# Reading a Binder Against a DUF6362 Domain-Containing Protein, Edit by Edit

Target, a DUF6362 domain-containing protein from Alphaproteobacteria (possibly one domain of it): MPKRKWDAPAVAKRMEEAANTMKRLPEDGVRPRGHSSSWPPFLREYWESYGMQDVKVRLGPPTPDAIDRMDEALSWLHTLEPDQAKLVWLRAEKVPWKFIMAQLGVCRETARQRYLIAMATLSAKLNQQKNA

Starting design, a 70-residue minibinder: ELTEEERAVEAAKSLLRRLIKVYSENGKDTEKNKKKKKLYQEALKGLENGDFEGFYEVRYIFIIIFMPFQ

Backbone model:
Amino acid sequence: MPKRKWDAPAVAKRMEEAANTMKRLPEDGVRPRGHSSSWPPFLREYWESYGMQDVKVRLGPPTPDAIDRMDEALSWLHTLEPDQAKLVWLRAEKVPWKFIMAQLGVCRETARQRYLIAMATLSAKLNQQKNA
Amino acid sequence: ELTEEERAVEAAKSLLRRLIKVYSENGKDTEKNKKKKKLYQEALKGLENGDFEGFYEVRYIFIIIFMPFQ
Repeated sequence: MPKRKWDAPAVAKRMEEAANTMKRLPEDGVRPRGHSSSWPPFLREYWESYGMQDVKVRLGPPTPDAIDRMDEALSWLHTLEPDQAKLVWLRAEKVPWKFIMAQLGVCRETARQRYLIAMATLSAKLNQQKNA
Repeated sequence: ELTEEERAVEAAKSLLRRLIKVYSENGKDTEKNKKKKKLYQEALKGLENGDFEGFYEVRYIFIIIFMPFQ
């Protein structure tokens, strides 16, 4: 009898899917060009350097069903402290550790340990919500 | 000059406009999709008036994601 569990890899996969869905959203077209991106500067620099915009163009916009899955995954982050939620999200977007550790002001190993703690906390809380 | 919180709110508004655009251009005309689009539109109107109460927990996390650590 199989059980559905939210182990850390499964949660990470859904968070990564959510991040990719967010990247695929069309531009809003309302704001004038020339303004700073609404993303933090280090995240914008990362995205421009790695050409993630090519993935956006190739795949086109997401479906409403994909947005529903993204919203579900994002709702899980409310169970975490704000900095933990943000760390999980940045890793879902595959932001390199060198940018994350600079923003946190900690060494790489400490940043990794905080991420692992956040993922374990999230996984444990999601499994507690399931009925057996 | 925008504070960090104001910048995060502007990012959340932009995200809501992008979500509404998906439902307007590519969504099937189902009752579920109409409801979702209206919720996003109401949330956006709230943010434009400085009212966070139009957010569900999921939408509030968008603001947290865009704020710096601390």

Every structure and binding effect below is computed rather than measured, and any of them could be mistaken.

## Trial 1: E10Q + Y40K

Q: What happens when two edits, E10Q on helix 1 and Y40K on helix 2, go into the starting design together?

A: Predicted affinity is essentially unchanged, so the starting design remains the working design. E10 gives up a salt bridge with the target's R31, and Q10 puts nothing in its place. Y40 hydrogen-bonds to the target's D71, while K40 forms a salt bridge with that same residue. However, the binder's K36 loses its own salt bridge to D71. Perhaps the two lysines simply compete for one acid, leaving little net change.

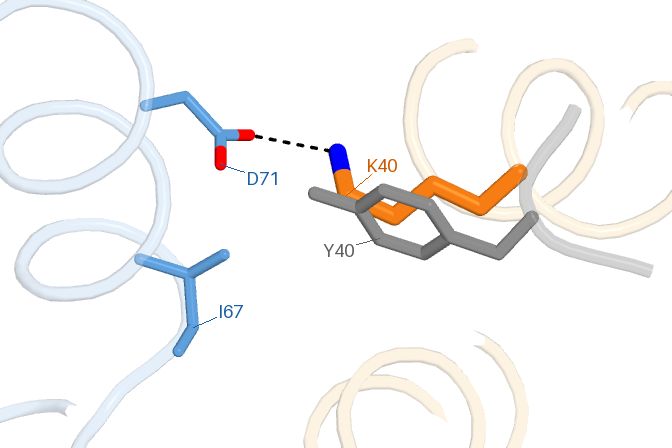
Close-up of Y40K with the target's I67 and D71; the old side chain is gray, the new one orange and the target's residues blue. The close-ups each come from a single predicted structure, whose polar contacts are dashed; only those that persist from model to model count as bonds in the text.

## Trial 2: K36R + I65D

Q: K36R keeps a positive charge on helix 2, while I65D puts a negative one on helix 3. How does the pair fare?

A: It is a poorer predicted binder, and the working design stands. K36 bridges two target acids, D68 and D71; R36 holds only D71. I65 rests against the target's W89, and D65 loses that contact. The whole pose also shifts, and F66 and F69 give up some of their contacts. A charged aspartate is probably a poor substitute for a greasy side chain beside a tryptophan, but the trial cannot say which edit does the harm.

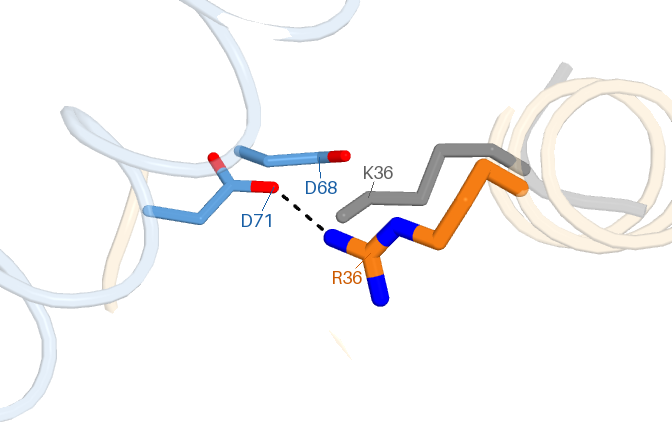
Close-up of K36R with the target's D68 and D71.

## Trial 3: N33D

Q: N33 sits on helix 2, against the target's P64. Does it matter if N33D makes it acidic?

A: Not noticeably: the model expects about the same affinity, and the edit is not carried forward. D33 stays against P64, just as N33 does. Proline's side chain has no charge to answer the new one, which may be why so little changes.

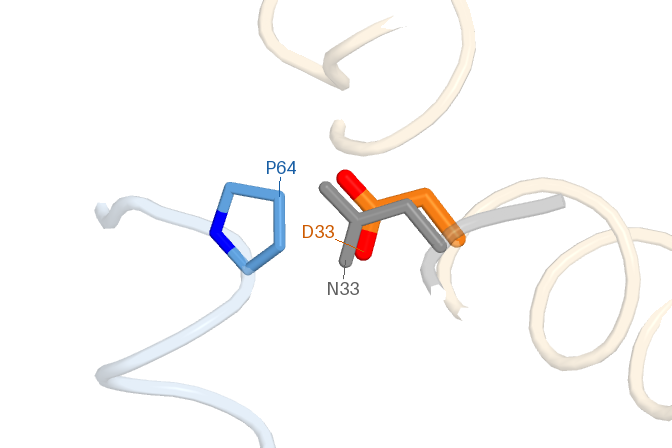
Close-up of N33D with the target's P64.

## Trial 4: E10L

Q: Position 10 on helix 1 comes up again, this time alone. What does E10L do?

A: The prediction barely moves, and the working design keeps its glutamate. E10's salt bridge with the target's R31 disappears, and L10 finds no lasting contact of its own. The likely reading is that this salt bridge contributes little to predicted binding, perhaps because it lies in the open, where water competes for both charges.

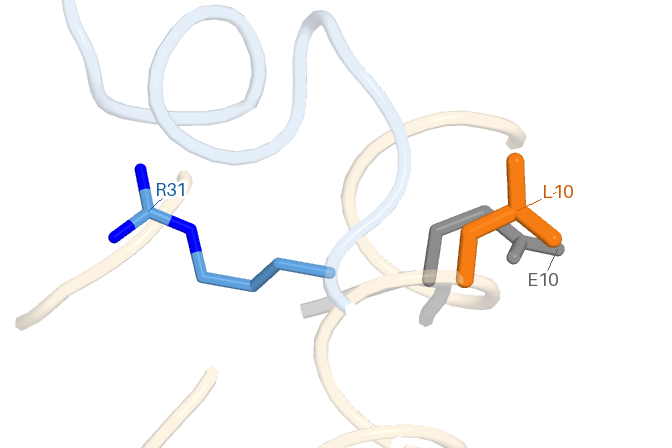
Close-up of E10L with the target's R31.

## Trial 5: K32H + E57I

Q: Two more edits arrive together: K32H on helix 2 and E57I on helix 3. Does the design improve?

A: Yes, it is more likely to bind, by the model, and both edits enter the working design. K32 makes only loose contact with the target's D68, whereas H32 lies against it and hydrogen-bonds to it. Position 57 touches nothing on the target before or after. The new bond to an acidic residue is a plausible source of the gain, but E57I is never tested apart from it.

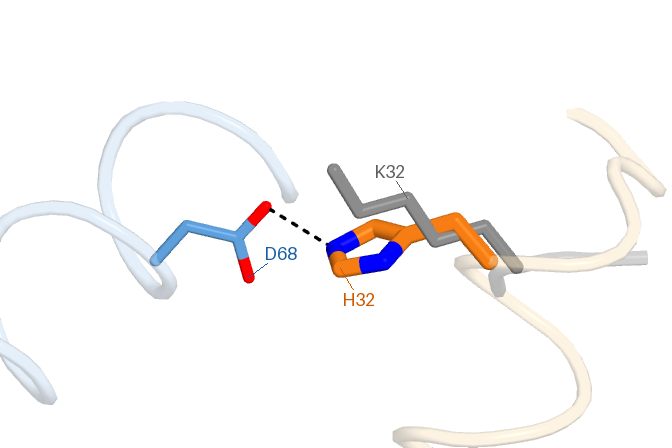
Close-up of K32H with the target's D68.

## Trial 6: F69Q

Q: F69 lies in the loop at the binder's tail end, among D83, K86, L87, L90, Q103 and L104 of the target. What if F69Q makes it polar?

A: Predicted affinity decreases, and the working design keeps phenylalanine. Q69 holds on to little more than a glancing touch with Q103. Y56 picks up contacts with the target's D71 and L74, but these do not make up the difference. Glutamine is polar and has no ring, so it probably cannot replace phenylalanine's broad, greasy contact.

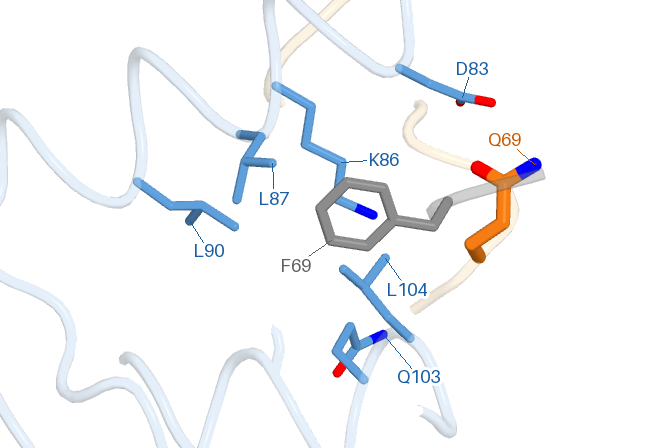
Close-up of F69Q with the target's D83, K86, L87, L90, Q103 and L104.

## Trial 7: R17D + F66M

Q: R17D reverses a charge on helix 1, and F66M removes an aromatic ring from helix 3. What does the model make of them together?

A: A predicted loss; neither edit is kept. R17 forms a salt bridge with the target's D28 and also touches V30, while D17 keeps neither contact. F66 rests on the target's W39, but M66 only brushes S38. Setting an acid near D28 should swap attraction for repulsion, though the loss of the ring may matter as much.

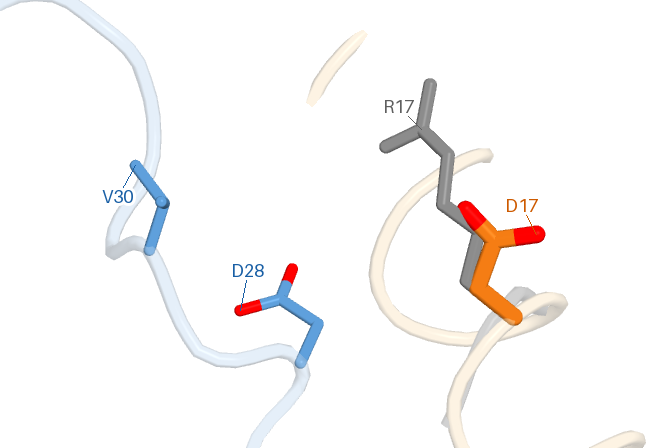
Close-up of R17D with the target's D28 and V30.

## Trial 8: Y40H + M67S

Q: Y40H keeps an aromatic ring on helix 2, and M67S shortens a side chain in the tail loop. Is the pair tolerated?

A: No, it is expected to reduce affinity, and the working design is unchanged. The direct contacts offer little explanation: H40 still hydrogen-bonds to the target's D71, and the backbone at position 67 still bonds to K86. Y23 even gains a hydrogen bond to D68. Against that, the backbone bond from I65 to K86 is lost, and so is F69's contact with D83. Which edit is responsible remains open.

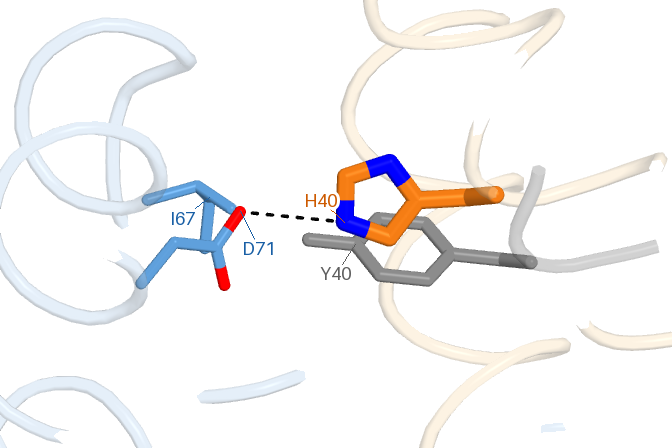
Close-up of Y40H with the target's I67 and D71.

## Trial 9: I64A

Q: I64, on helix 3, touches the target's P82 and A85, and its backbone bonds to K86. What follows from trimming it with I64A?

A: A better predicted binder, which becomes the working design. That is surprising on contacts alone, because A64 gives up nearly everything I64 had, and Y40 loses its hydrogen bond to D71 as well. The contacts do not explain the gain. One guess is that the smaller side chain relieves crowding.

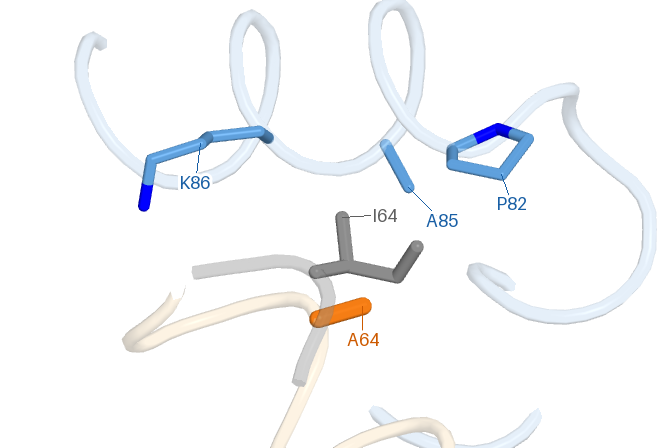
Close-up of I64A with the target's P82, A85 and K86.

## Trial 10: L19I + R59L

Q: L19I is a subtle swap on helix 1, and R59L replaces a charge with a greasy side chain on helix 3. What do they do together?

A: Predicted affinity increases, and both edits are carried forward. I19 keeps the contacts L19 had, with the target's L25 and I67. R59 has no lasting contact in the working design, but L59 settles against L74 and S75. The pose shifts too: Y23 now hydrogen-bonds to D68 and Y40 to D71, while I65 leaves W89. Leucine probably suits the greasy side of L74 better than arginine does, although L19I may share in the gain.

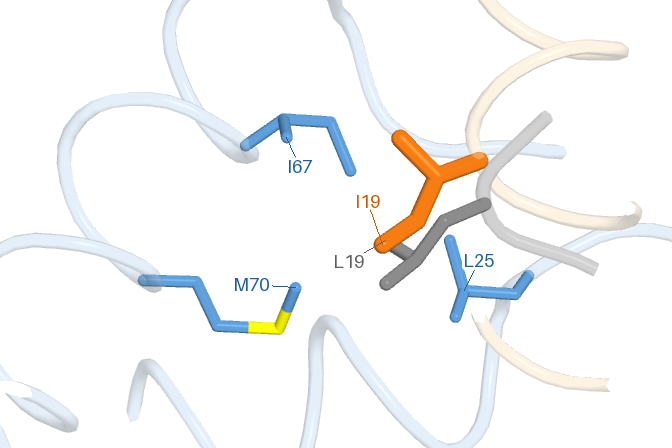
Close-up of L19I with the target's L25, I67 and M70.

## Trial 11: E10D + Q70A

Q: E10D shortens an acid on helix 1, and Q70A trims the binder's final residue. Does either end of the chain make itself felt?

A: The model sees no real difference, so the working design stays as it is. D10 forms a salt bridge with the target's R33, where E10 currently has no lasting contact. Position 70 touches nothing before or after. As in trial 4, a salt bridge at position 10 seems to count for little, perhaps because it is exposed to water.

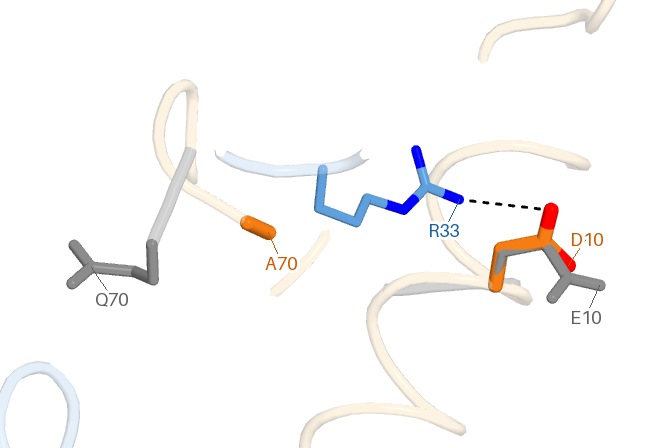
Close-up of Q70A + E10D, with the old binder laid onto the new pose and the target's R33 drawn.

## Trial 12: R7L + Y56K

Q: R7L removes a charge near the start of helix 1, and Y56K adds one on helix 3. How does the design respond?

A: With a large predicted loss; both edits are dropped. R7 lies against the target's S38, and L7 has no lasting contact. Y56 only grazes D71, and K56 does not manage even that. The pose shifts, costing R18 its contact with P26 and F55 its contact with S75. The lost direct contacts look too small for so large a drop, so the shift may matter more than either residue's own touch.

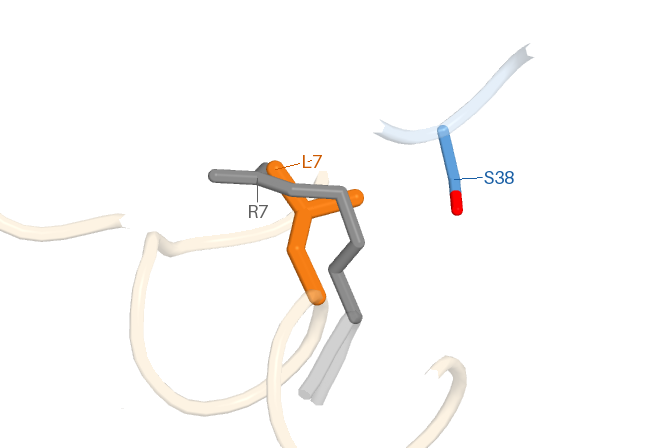
Close-up of R7L with the target's S38.

## Trial 13: N33D

Q: The working design has changed since N33D was first tried. Does the edit behave differently now?

A: No, predicted binding again stays level, and asparagine remains. N33 rests on the target's P64, and D33 touches it only lightly. Since the looser contact costs nothing visible, this spot at the edge of P64 probably contributes little.

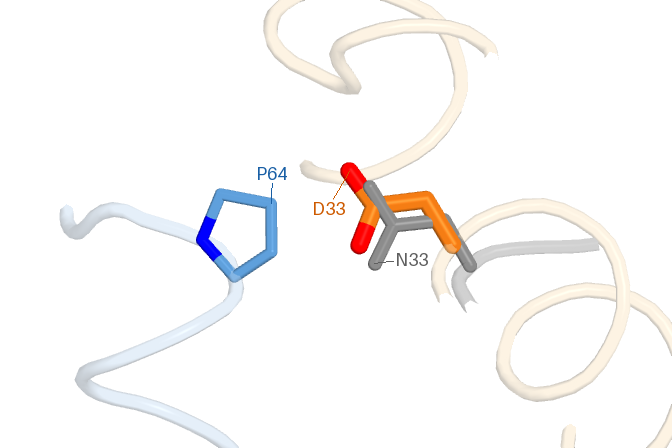
Close-up of N33D with the target's P64.

## Trial 14: K21N + Y56N

Q: K21, on helix 1, lies over the target's P26 and hydrogen-bonds to the backbone of E27. What if K21N shortens it while Y56N trims helix 3?

A: The result is far less likely to bind, by the model, and the working design is kept. N21 loses both of K21's contacts and only skims E27 and D28. Y56's slight touch on D71 goes as well. The pose shifts, and L59 comes away from L74. Asparagine is shorter than lysine and carries no charge, so it probably cannot do the same job, but Y56N could share the blame.

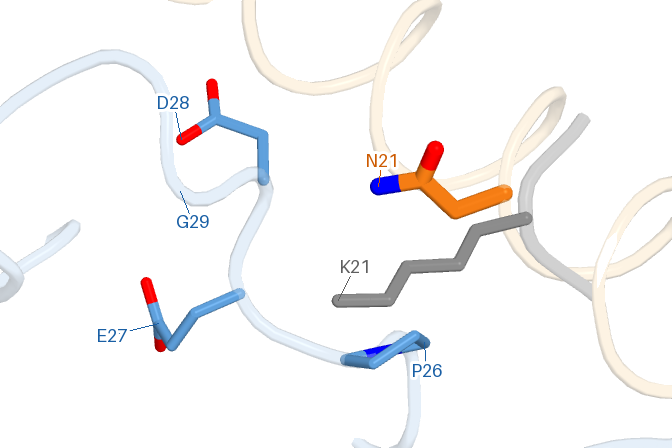
Close-up of K21N with the target's P26, E27, D28 and G29.

## Trial 15: L59F

Q: Leucine at position 59 touches the target's L74 and S75. Would a bigger greasy side chain, L59F, do more?

A: It does much less: the predicted loss is large, and leucine stays. F59 makes no lasting contact with the target. Its neighbors suffer too, as F55 leaves S75 and Y60 leaves M70 and L74. The ring is probably too bulky for the space that leucine fills.

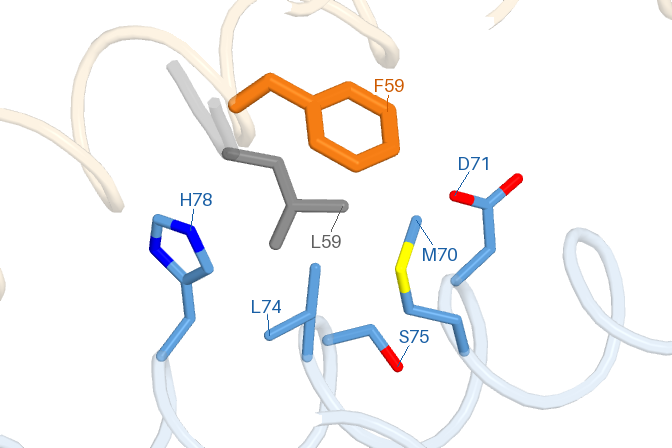
Close-up of L59F with the target's M70, D71, L74, S75 and H78.

## Trial 16: Y23L + N26V

Q: Toward the end of helix 1, Y23L removes a ring and a hydroxyl, and N26V swaps a polar side chain for a greasy one. Where does that leave the design?

A: About where it was, so neither edit is adopted. L23 keeps the target's P64 but loses I67 and the hydrogen bond to D68. V26 gains a contact with P64, where N26 only skims P61 and P62. The greasy contact gained may offset what the tyrosine gives up, though the pair cannot show each edit's share.

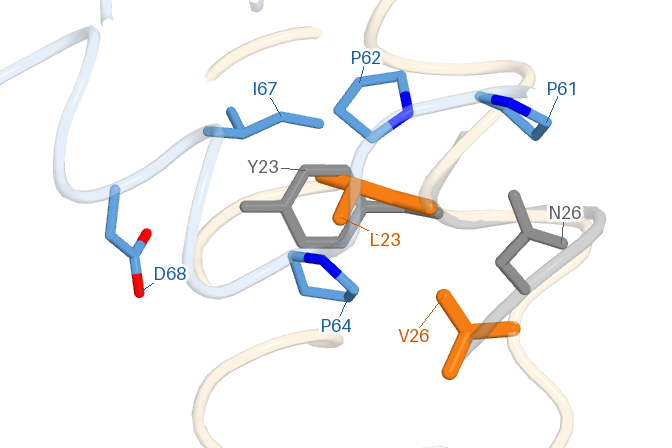
Close-up of Y23L + N26V with the target's P61, P62, P64, I67 and D68.

## Trial 17: L15Q + K21E

Q: Both edits fall on helix 1: L15Q makes a greasy position polar, and K21E reverses a charge. What does the model predict?

A: A much poorer binder, and the working design is untouched. Q15 still touches the target's M22, as L15 does. E21 stays on P26 but loses the hydrogen bond to the backbone of E27. Elsewhere, R17 loses contact with D28 and P68 with W47. A negative charge beside E27 and D28 is likely unwelcome, but L15Q cannot be cleared.

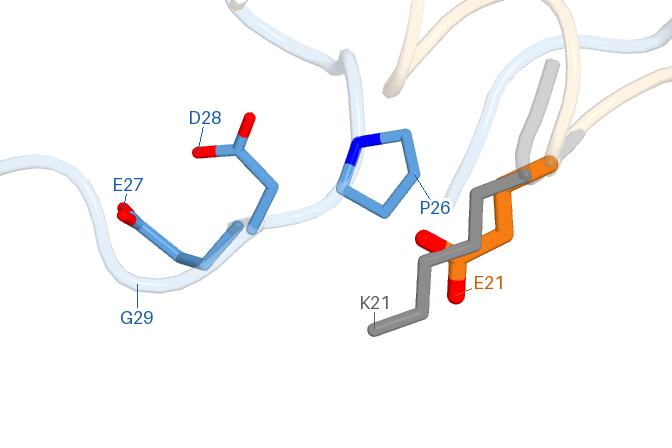
Close-up of K21E with the target's P26, E27, D28 and G29.

## Trial 18: I65Q

Q: Since the pose shifted in trial 10, I65 on helix 3 has had no lasting contact with the target. What does the polar edit I65Q do there?

A: It is expected to enhance affinity, and it joins the working design. Q65 itself only grazes the target's W39. Meanwhile its neighbor F66 moves from P82 to W89. Polarity probably costs little here because isoleucine has no contact left to lose, unlike in trial 2, where I65 still met W89. That explains why the edit is tolerated better than why it helps.

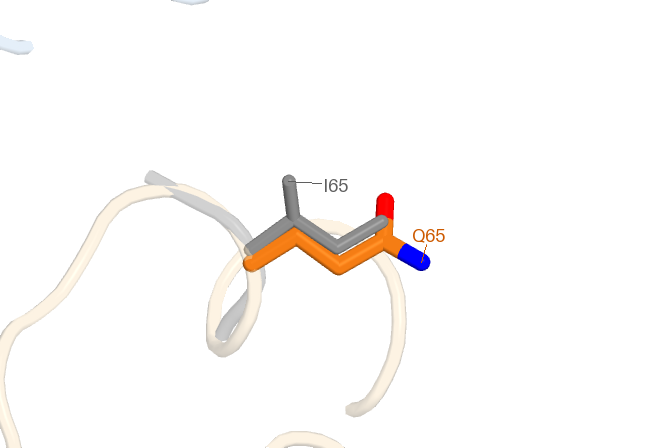
Close-up of I65Q; no target residue is close enough to be drawn.

## The design that results

The best design overall carries L19I, K32H, E57I, R59L, I64A and I65Q, and it is a far better predicted binder than the starting design.

Final design: ELTEEERAVEAAKSLLRRIIKVYSENGKDTEHNKKKKKLYQEALKGLENGDFEGFYIVLYIFIAQFMPFQ

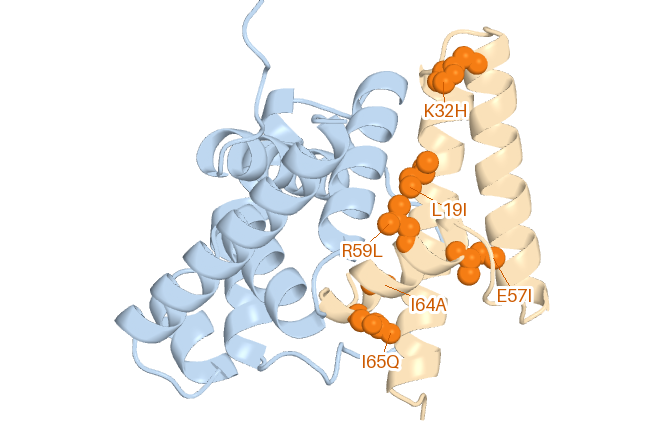
The whole final complex, with the target pale blue, the binder pale orange and the side chains that differ from the start shown as orange spheres.

## What this target wants from a binder

The predictions favor a positively charged helix 1 facing the target's E27 and D28. R17 pairs with D28, R18 bonds to the backbone of L25 and P26, and K21 bonds to that of E27. Both replacements of K21 come with large predicted losses and R17D with a plain one, always alongside a second edit. Acids are best avoided here.

On helix 2, the target's D68 and D71 favor partners that can bond to an acid: H32, K36 and Y40. Y40 is not irreplaceable, since lysine holds level there in company with E10Q.

Helix 3 wants greasy side chains of the right size. Leucine at 59 meets L74 and S75, and phenylalanine there is strongly disfavored even on its own. F62, I63 and F66 cover a greasy stretch that includes L74, L77, A85 and W89; of these, only F66 is tested, and only as part of a pair. At 64, small alanine is favored over isoleucine, and at 65, glutamine is favored once that position has swung clear of W89.

In the tail, F69 is worth keeping greasy. Its one test predates the shift in pose, however, and in the final design it touches H35 instead.

Positions 10 and 33 are forgiving: every edit tried there leaves the prediction about level. Effort is better spent on the acids, the backbone around P26 and the greasy stretch under helix 3.